# Mutating a minibinder against a 3-hydroxyanthranilate 3,4-dioxygenase-like protein

The target is a 3-hydroxyanthranilate 3,4-dioxygenase-like protein from Gnathostomata, possibly a single domain of it.

Target sequence: ELLKETPFPLNSTTVMEPFSFQGWLSDHRGEIKQKKSLSMFGDNFETEVIAYGPGTTEKSKKNSDIWIWQLEGTSTVTMDGKTLTLSAGDSLLVRAQSMYCWKRAEECVALCIAQDPKRKQPYT

Starting minibinder: MRARDPSYLLRRFMRIARFMQEGGDPAEIEEALRAFLEELEREKEELEREGGSAERSEEFRFISFLMELARMLLEEVRERRRRS

The two are predicted to dock like this:
Amino acid sequence: ELLKETPFPLNSTTVMEPFSFQGWLSDHRGEIKQKKSLSMFGDNFETEVIAYGPGTTEKSKKNSDIWIWQLEGTSTVTMDGKTLTLSAGDSLLVRAQSMYCWKRAEECVALCIAQDPKRKQPYT
Amino acid sequence: MRARDPSYLLRRFMRIARFMQEGGDPAEIEEALRAFLEELEREKEELEREGGSAERSEEFRFISFLMELARMLLEEVRERRRRS
């Protein structure tokens, strides 16, 4: 439990630290719920990875595909007059230029990945 | 040099996700995910050999995330196959 209390040896080579998605989610669960969503990697890459908590994304349209992975709880996505229910383990690809509305239940945790969110024109 | 922005790996993942959503054969999805994981492991090992920099560390974290994501999806696919 208390692993750091003494000087540790100097390292001559920087070691890359592994990333744990489950650890990150656990550490940020409260913030995700409070803020509706939280970006995992910021603006460092062309892609955007966002964890979403309860709430509603109102009528929206993106210029690139997005992929939704329902991790906990449930949500519904309405596109083109159809409503799809996502339960834990379900995923949905929302094609570029589709109009959608996404309602996330109180216990929802979901991952949303946007392929090229800064793209100004649709994929051809 | 080509590991500066690993978003192309996510695009490959998205093609697998699309195949899955379009009713792709679960066995083919599983094999695609396994092959993708092998590719990610090779990329991770290459970054480790290059040594640490802030830029490469972010690339390493992103690839590690993709590996974890692909493993989670692979387990979901396997679970659904066991139920069918």
């Amino acid at each position: 439990e208390l692993l750091k209390e003494t000087p540790f040896p100097l390292n001559s080579t920087t070691v890359m630290e592994p990333f744990s998605f489950q650890g990150w989610l656990s550490d940020h669960r409260g913030e995700i719920k409070q803020k509706k969503s939280l970006s995992m990697f910021g603006d460092n890459f062309e892609t955007e990875v966002i964890a979403y908590g309860p709430g509603t994304t109102e009528k929206s349209k993106k210029n690139s595909d997005i992929w939704i992975w329902q991790l906990e709880g449930t949500s519904t996505v309405t596109m083109d007059g159809k409503t799809l229910t996502l339960s834990a383990g379900d995923s949905l690809l929302v094609r570029a230029q589709s109009m959608y509305c996404w309602k996330r239940a109180e216990e929802c945790v979901a991952l949303c990945i946007a392929q090229d969110p800064k793209r100004k024109q649709p994929y051809t | 040099m080509r590991a500066r922005d690993p978003s192309y790996l996510l695009r490959r993942f998205m093609r697998i996700a699309r195949f899955m959503q379009e009713g792709g054969d679960p066995a083919e999805i599983e094999e695609a995910l396994r092959a993708f994981l092998e590719e990610l492991e090779r990329e991770k090992e290459e970054l480790e050999r290059e040594g640490g920099s802030a830029e490469r560390s972010e690339e390493f974290r992103f690839i590690s995330f993709l590996m974890e994501l692909a493993r989670m999806l692979l387990e979901e696919v396997r679970e659904r196959r066991r139920r069918s």

All structures and effects on binding described here were predicted by computer, and none was measured at the bench.

## Trial 1

The first mutation changed glutamate 58 to asparagine in the binder's third helix, where the glutamate hydrogen-bonded to target Asn44. The variant scored level with the starting design, which remained the incumbent. Asn58 gave up the bond and rested against target Phe45, so the bond seemed dispensable.

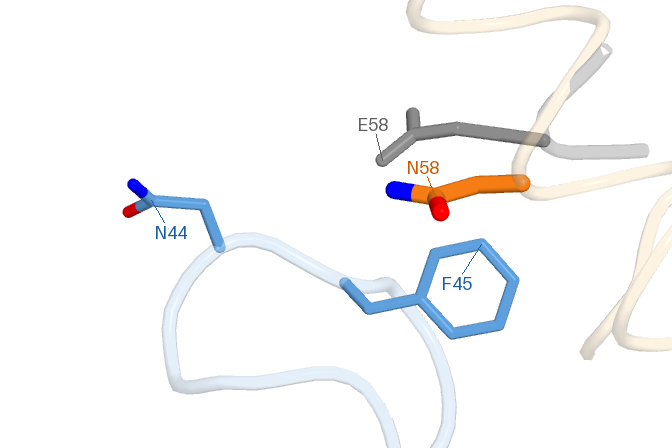
Glutamate 58 to asparagine beside target Asn44 and Phe45, with the old side chain gray, the new one orange and target residues blue. The close-ups each come from a single predicted structure, whose polar contacts are dashed; the text follows the consensus of the predictions, so the two can differ.

## Trial 2

This trial paired glutamine 21 to lysine with phenylalanine 65 to leucine. Gln21, in the binder's first helix, lay against target Leu93 and hydrogen-bonded to its backbone. Phe65, in the third, filled a hydrophobic pocket lined by target Phe19, Phe21, Met40, Phe41, Val49, Leu111 and Ile113.

The pair was predicted to impair binding and was dropped. Lys21 lost the backbone bond, while Leu65 reached only target Phe21, Val49 and Leu111. Either mutation could have been responsible.

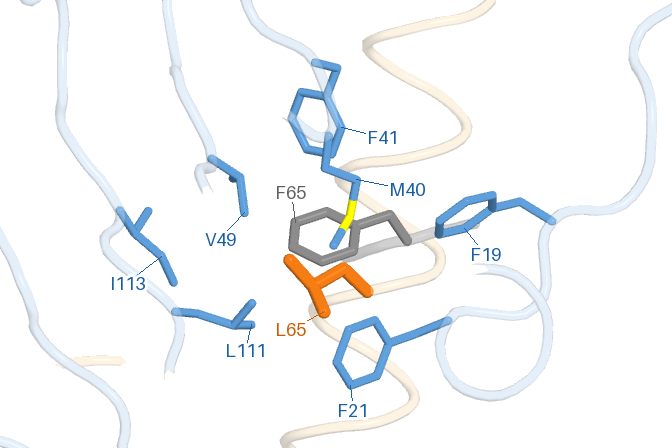
Phenylalanine 65 to leucine among target Phe19, Phe21, Met40, Phe41, Val49, Leu111 and Ile113.

## Trial 3

Next came serine 64 to alanine and phenylalanine 65 to tyrosine. The binder's Ser64 touched target Phe19, beside the pocket occupied by Phe65. This design came out far behind in the prediction and was discarded. It could not be placed reliably on the target, leaving no contacts to interpret, though a hydroxyl in so greasy a pocket was a plausible liability.

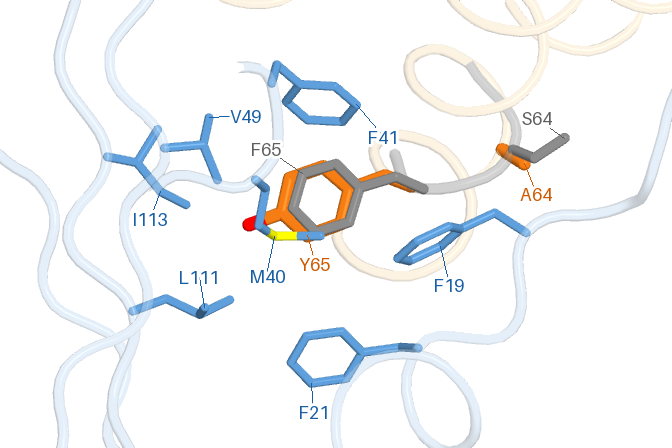
Phenylalanine 65 to tyrosine and serine 64 to alanine, near target Phe19, Phe21, Met40 and Phe41.

## Trial 4

The mutations were methionine 14 to lysine and glutamate 59 to arginine. The binder's Met14 lay across target Asp65, Ile66 and Trp67, whereas Glu59 only grazed target Phe45.

The variant scored below the incumbent and was set aside. Arg59 formed a salt bridge with target Glu46, but Lys14 retained only Trp67, and binder Arg18 lost its salt bridge to Asp65. A charge may have been a poor substitute for methionine's nonpolar surface, although the pairing left that unproven.

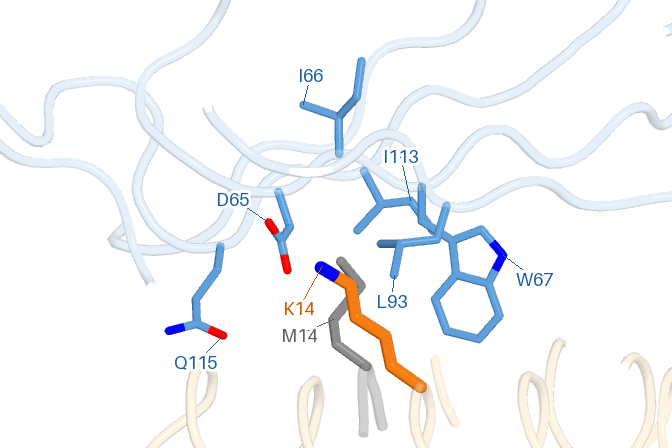
Methionine 14 to lysine, with target Asp65, Ile66, Trp67, Leu93, Ile113 and Gln115.

## Trial 5

Two mutations in the third helix followed, phenylalanine 62 to tyrosine and methionine 72 to histidine. Phe62 sat against target Phe41 and Phe45, and Met72 against target Phe21. Together they were predicted to improve binding, and the variant became the incumbent.

Tyr62 kept both aromatic neighbors and added a hydrogen bond to target Thr47. His72 lay against target Trp67 and Trp69, hydrogen-bonding to the latter. Each ring offered a polar group that found a partner, which probably helped, but their contributions were not separated.

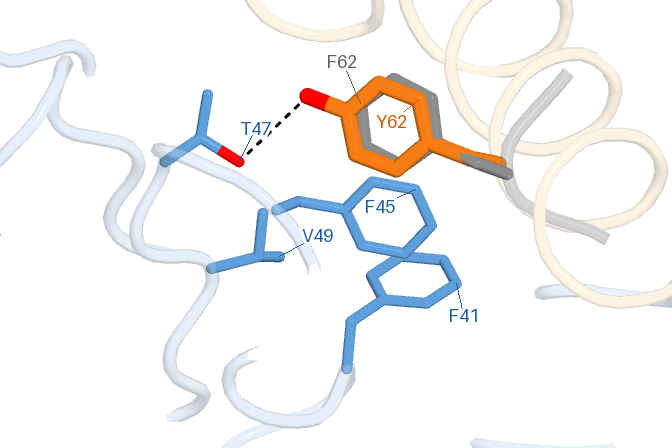
Phenylalanine 62 to tyrosine beside target Phe41, Phe45, Thr47 and Val49.

## Trial 6

Here alanine 17 to glutamate accompanied glutamate 48 to leucine. The binder's Ala17 brushed target Trp67 and Leu93, and Glu48, in the second helix, was only marginally near target Met16. The design scored far below the incumbent and was not kept.

Glu17 hydrogen-bonded to target Trp67 and Ser91, while Leu48 stayed peripheral. Those bonds may not have repaid the cost of stripping water from a carboxylate, though an effect of Leu48 could not be excluded.

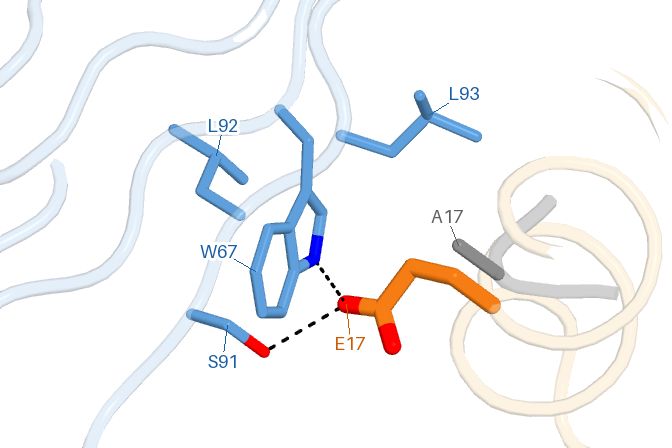
Alanine 17 to glutamate near target Trp67, Ser91, Leu92 and Leu93.

## Trial 7

Glutamate 48 to aspartate was combined with glutamate 58 to serine. The former glutamate skirted target Met16, and the latter now rested on target Phe45. Predicted binding was essentially unchanged, so the incumbent stayed. Both replacements kept the same neighbors, suggesting that neither position needed glutamate's length.

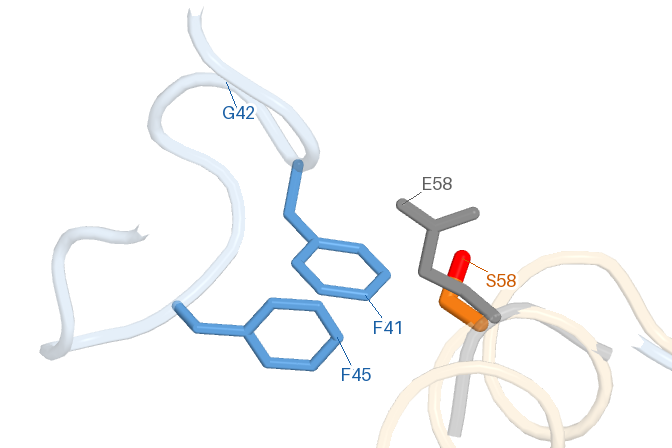
Glutamate 58 to serine, with target Phe41, Gly42 and Phe45.

## Trial 8

A single mutation took leucine 69 to histidine. In the binder's third helix, this leucine contacted target Trp67, Trp69 and Ile113. Histidine was predicted to impair binding severely and was rejected.

It hydrogen-bonded to Trp67 but lost Ile113, and binder Phe65 slipped away from target Phe41. A rigid, polar ring probably fitted badly in this nonpolar spot and disturbed its neighbors.

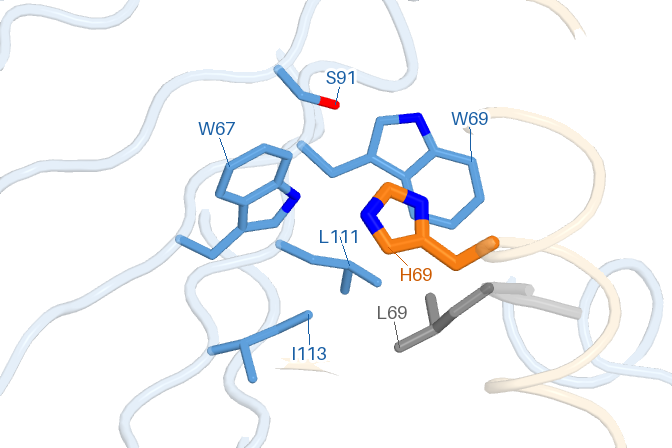
Leucine 69 to histidine among target Trp67, Trp69, Ser91, Leu111 and Ile113.

## Trial 9

This trial changed glutamate 58 to lysine, reversing the charge of a binder residue that leaned on target Phe45. The prediction put it on a par with the incumbent, which was retained. Lys58 leaned on the same ring, so charge apparently mattered little there.

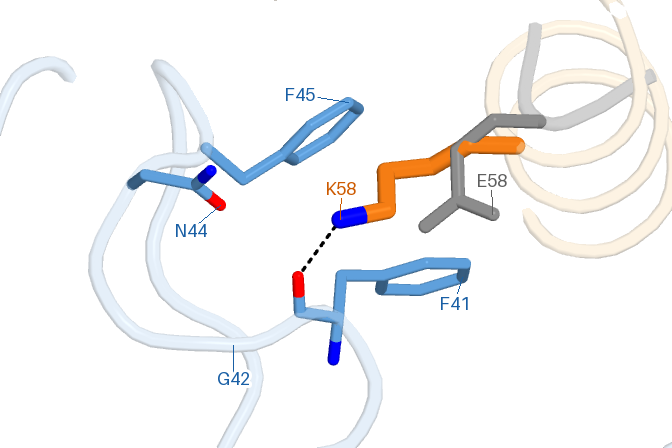
Glutamate 58 to lysine near target Phe41, Gly42, Asn44 and Phe45.

## Trial 10

The next pair was glutamate 22 to alanine and glutamate 68 to proline. The binder's Glu22 formed a salt bridge with target Arg95, and Glu68 lay against target Phe21.

The variant fell far behind in the prediction and was abandoned, with no trustworthy binding arrangement emerging. Proline lacks the backbone hydrogen a helix needs and may have distorted the third helix, but losing the salt bridge could also have contributed.

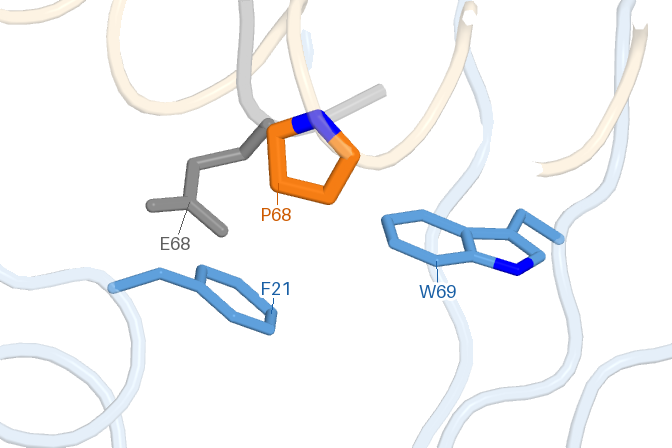
Glutamate 68 to proline, with target Phe21 and Trp69.

## Trial 11

Phenylalanine 65 to tyrosine was now tried alone, in the target pocket running from Phe19 and Phe21 to Leu111 and Ile113. It scored far below the incumbent and went no further.

Tyr65 touched the same residues as the phenylalanine, so its contacts did not explain the drop. The likeliest cost was a buried hydroxyl with no hydrogen-bond partner, in contrast to binder Tyr62, which had found one.

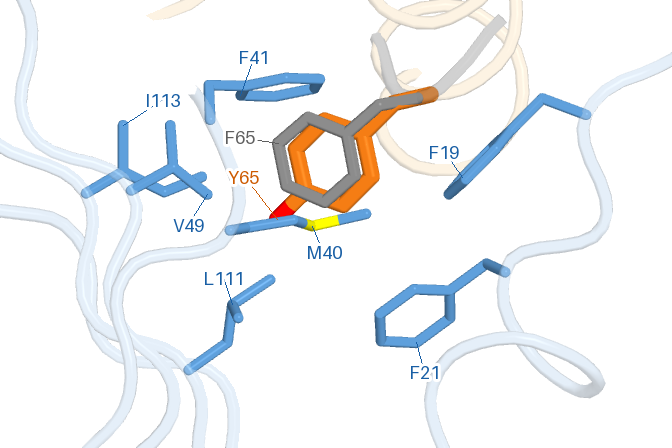
Phenylalanine 65 to tyrosine among target Phe19, Phe21, Met40, Phe41, Val49, Leu111 and Ile113.

## Trial 12

Glutamine 21 to valine replaced the binder side chain that hydrogen-bonded to the backbone of target Leu93. The mutation was predicted to impair binding greatly, and the incumbent stood.

Valine could make no such bond and hardly reached Leu93. The lysine of trial 2 had also lost this bond, pointing to the glutamine's amide and reach as the likely requirements.

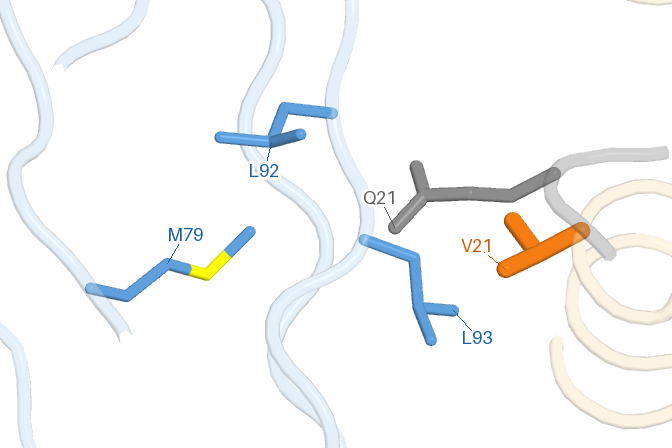
Glutamine 21 to valine beside target Met79, Leu92 and Leu93.

## Trial 13

Two binder side chains were shortened, leucine 10 to threonine and phenylalanine 65 to valine. Leu10, in the first helix, contacted target Thr47, Ile113 and Gln115, while Phe65 filled the hydrophobic pocket. The design came out ahead in the prediction and took over as incumbent.

Thr10 kept only Gln115, and Val65 only Phe19 and Met40. However, binder Met14 now reached target Leu93 and Ile113, and Tyr62 reached Val49. Less bulk may have let the helices settle differently. Since leucine at 65 had belonged to a poorer pair, shrinking that residue was no guarantee, and neither mutation could take sole credit.

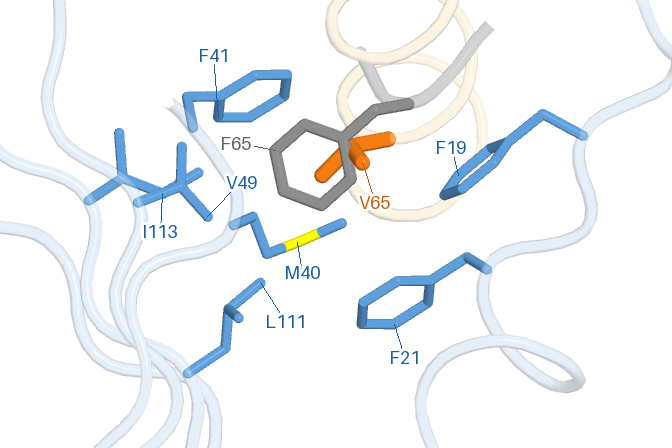
Phenylalanine 65 to valine among target Phe19, Phe21, Met40, Phe41, Val49, Leu111 and Ile113.

## Trial 14

The mutation was glutamate 68 to leucine, at a binder position touching target Phe21. It scored about even with the incumbent and was not adopted. Leu68 kept Phe21 and added target Trp69, so the site seemed to tolerate a nonpolar residue without rewarding it.

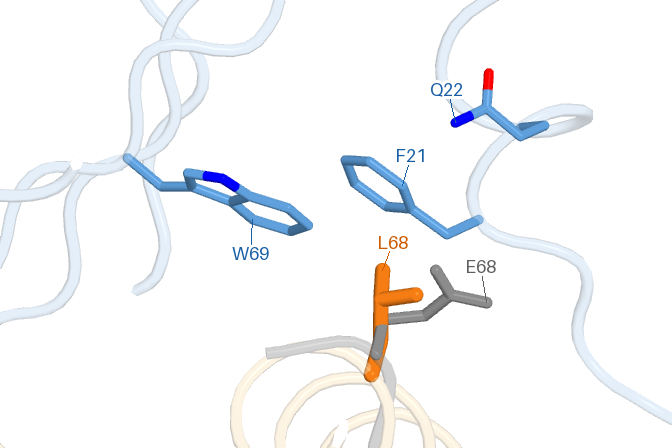
Glutamate 68 to leucine, with target Phe21, Gln22 and Trp69.

## Trial 15

Phenylalanine 60 to tryptophan came with valine 65 to alanine. The binder's Phe60 touched target Met16, and Val65 touched Phe19 and Met40. The pair came out behind in the prediction and was dropped.

Trp60 spread onto target Glu17 and Pro18, while Ala65 kept Phe19 and traded Met40 for Phe21 and Phe41. Alanine may have underfilled the pocket, but the contacts gave no clear explanation.

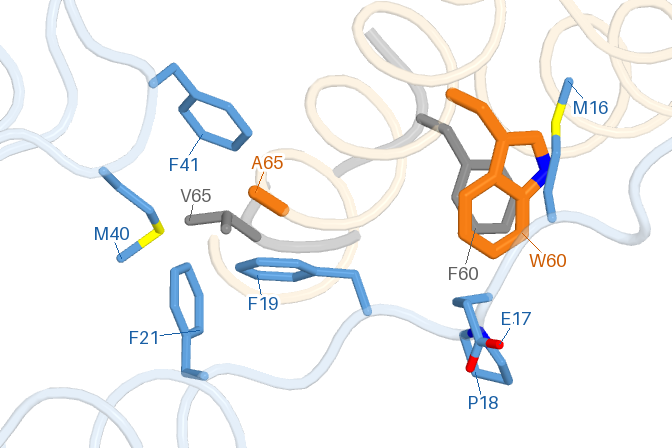
Valine 65 to alanine and phenylalanine 60 to tryptophan, near target Met16, Glu17, Pro18, Phe19, Phe21, Met40 and Phe41.

## Trial 16

This trial made methionine 20 to leucine and glutamate 59 to alanine. The binder's Met20 had no consistent target contact, and Glu59 only skimmed target Phe45. Predicted binding hardly moved, and the incumbent remained. Neither replacement engaged the target steadily, which probably explained the indifference.

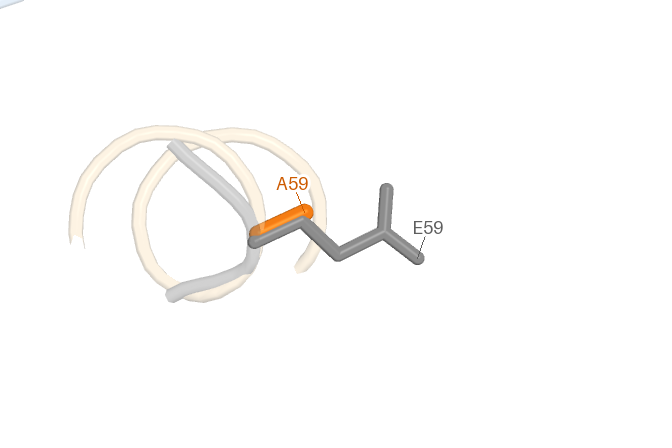
Glutamate 59 to alanine, with no target residue near enough to be drawn.

## Trial 17

Leucine 69 to alanine trimmed the binder residue facing target Trp67, Trp69 and Ile113. The variant scored above the incumbent and replaced it.

Ala69 lost Ile113 but still touched both tryptophans. Along the same helix, Phe60 gained target Phe19, Val65 gained Phe21, and Glu68 hydrogen-bonded to Gln22. A methyl group probably let the helix seat more snugly, consistent with the poor showing of the bulkier, polar histidine.

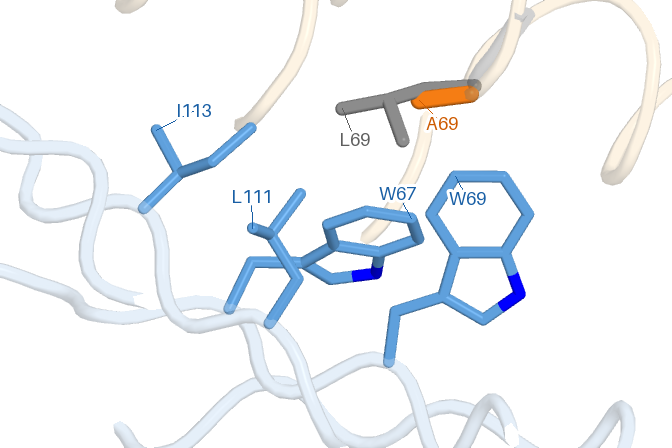
Leucine 69 to alanine beside target Trp67, Trp69, Leu111 and Ile113.

## Trial 18

The mutations were arginine 61 to tryptophan and serine 64 to tryptophan. The binder's Arg61 lay against target Phe19 and Phe41, and Ser64 against Phe19. They were predicted to impair binding and were not carried forward.

Trp61 added target Trp24 and Met40, and Trp64 stayed on Phe19. Yet binder Phe60 lost Met16 and Phe19, and Glu58 lost Phe45. The two large rings may have pushed the helix's near end out of place.

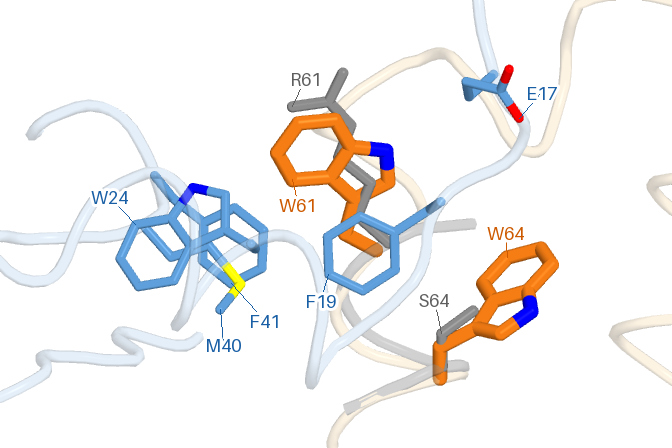
Arginine 61 to tryptophan and serine 64 to tryptophan, with target Glu17, Phe19, Trp24, Met40 and Phe41.

## Trial 19

Glutamate 58 to asparagine returned, with the binder's glutamate now touching target Phe41 and Phe45. The two designs were about level in the prediction, so the incumbent was kept. Asn58 held both contacts and hydrogen-bonded to the backbone of target Asn44, while binder Arg11 lost a salt bridge to Asp116. Position 58 again looked permissive.

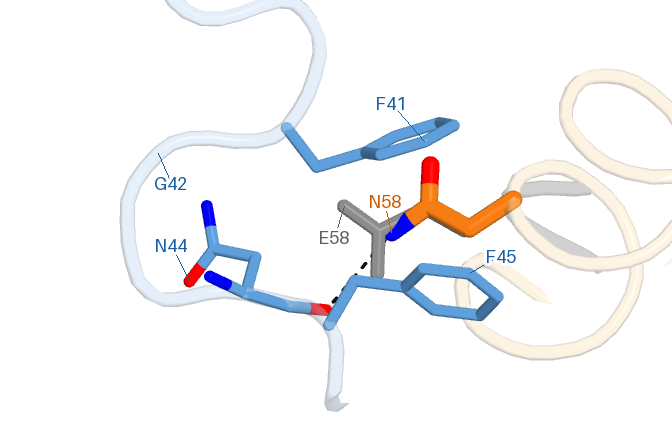
Glutamate 58 to asparagine near target Phe41, Gly42, Asn44 and Phe45.

## The final design

The best design was that of trial 17, which scored far above the start and had a confidently predicted interface. It carried leucine 10 to threonine, phenylalanine 62 to tyrosine, phenylalanine 65 to valine, leucine 69 to alanine and methionine 72 to histidine.

Final sequence: MRARDPSYLTRRFMRIARFMQEGGDPAEIEEALRAFLEELEREKEELEREGGSAERSEEFRYISVLMEAARHLLEEVRERRRRS

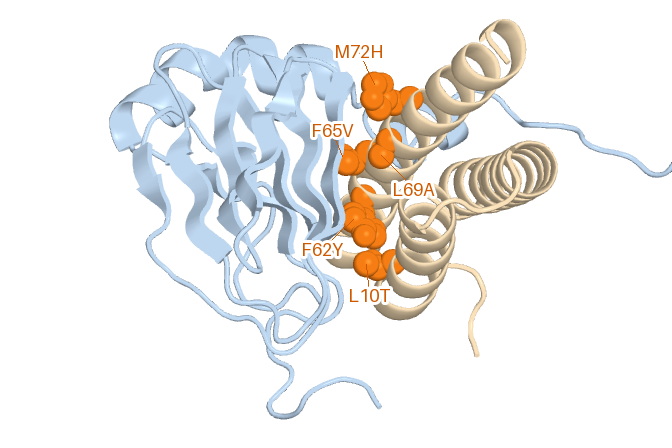
The final complex, with the target pale blue, the binder pale orange and side chains that differ from the start as orange spheres.

## What this target wants from a binder

The predictions favored close fit over bulk along the binder's third helix. The clearest case was a small, nonpolar residue at 69, facing target Trp67 and Trp69. Valine at 65, against target Phe21 and Met40, was favored together with threonine at 10. Tyr62 and His72 were also favored as a pair. In the final model, Tyr62 lay against target Phe41, Phe45, Thr47 and Val49, though its earlier hydrogen bond was no longer evident, and His72 bonded to Trp69 and the Gly89 backbone.

On the first helix, the predictions favored keeping Gln21 bonded to the backbone of target Leu93 and, less certainly, nonpolar Met14 spread between Trp67 and Ile113. Binder Arg11 and Glu22 supplied salt bridges to target Asp116 and Arg95, although their value was not isolated. Position 58 accepted varied polar residues, and 68 accepted leucine.

The predictions most clearly disfavored tyrosine at 65, histidine at 69 and valine at 21. Paired mutations also cautioned against charges at 14 and 17, proline at 68, and tryptophans at 60, 61 and 64. Extra contacts or hydrogen bonds did not by themselves improve predicted binding.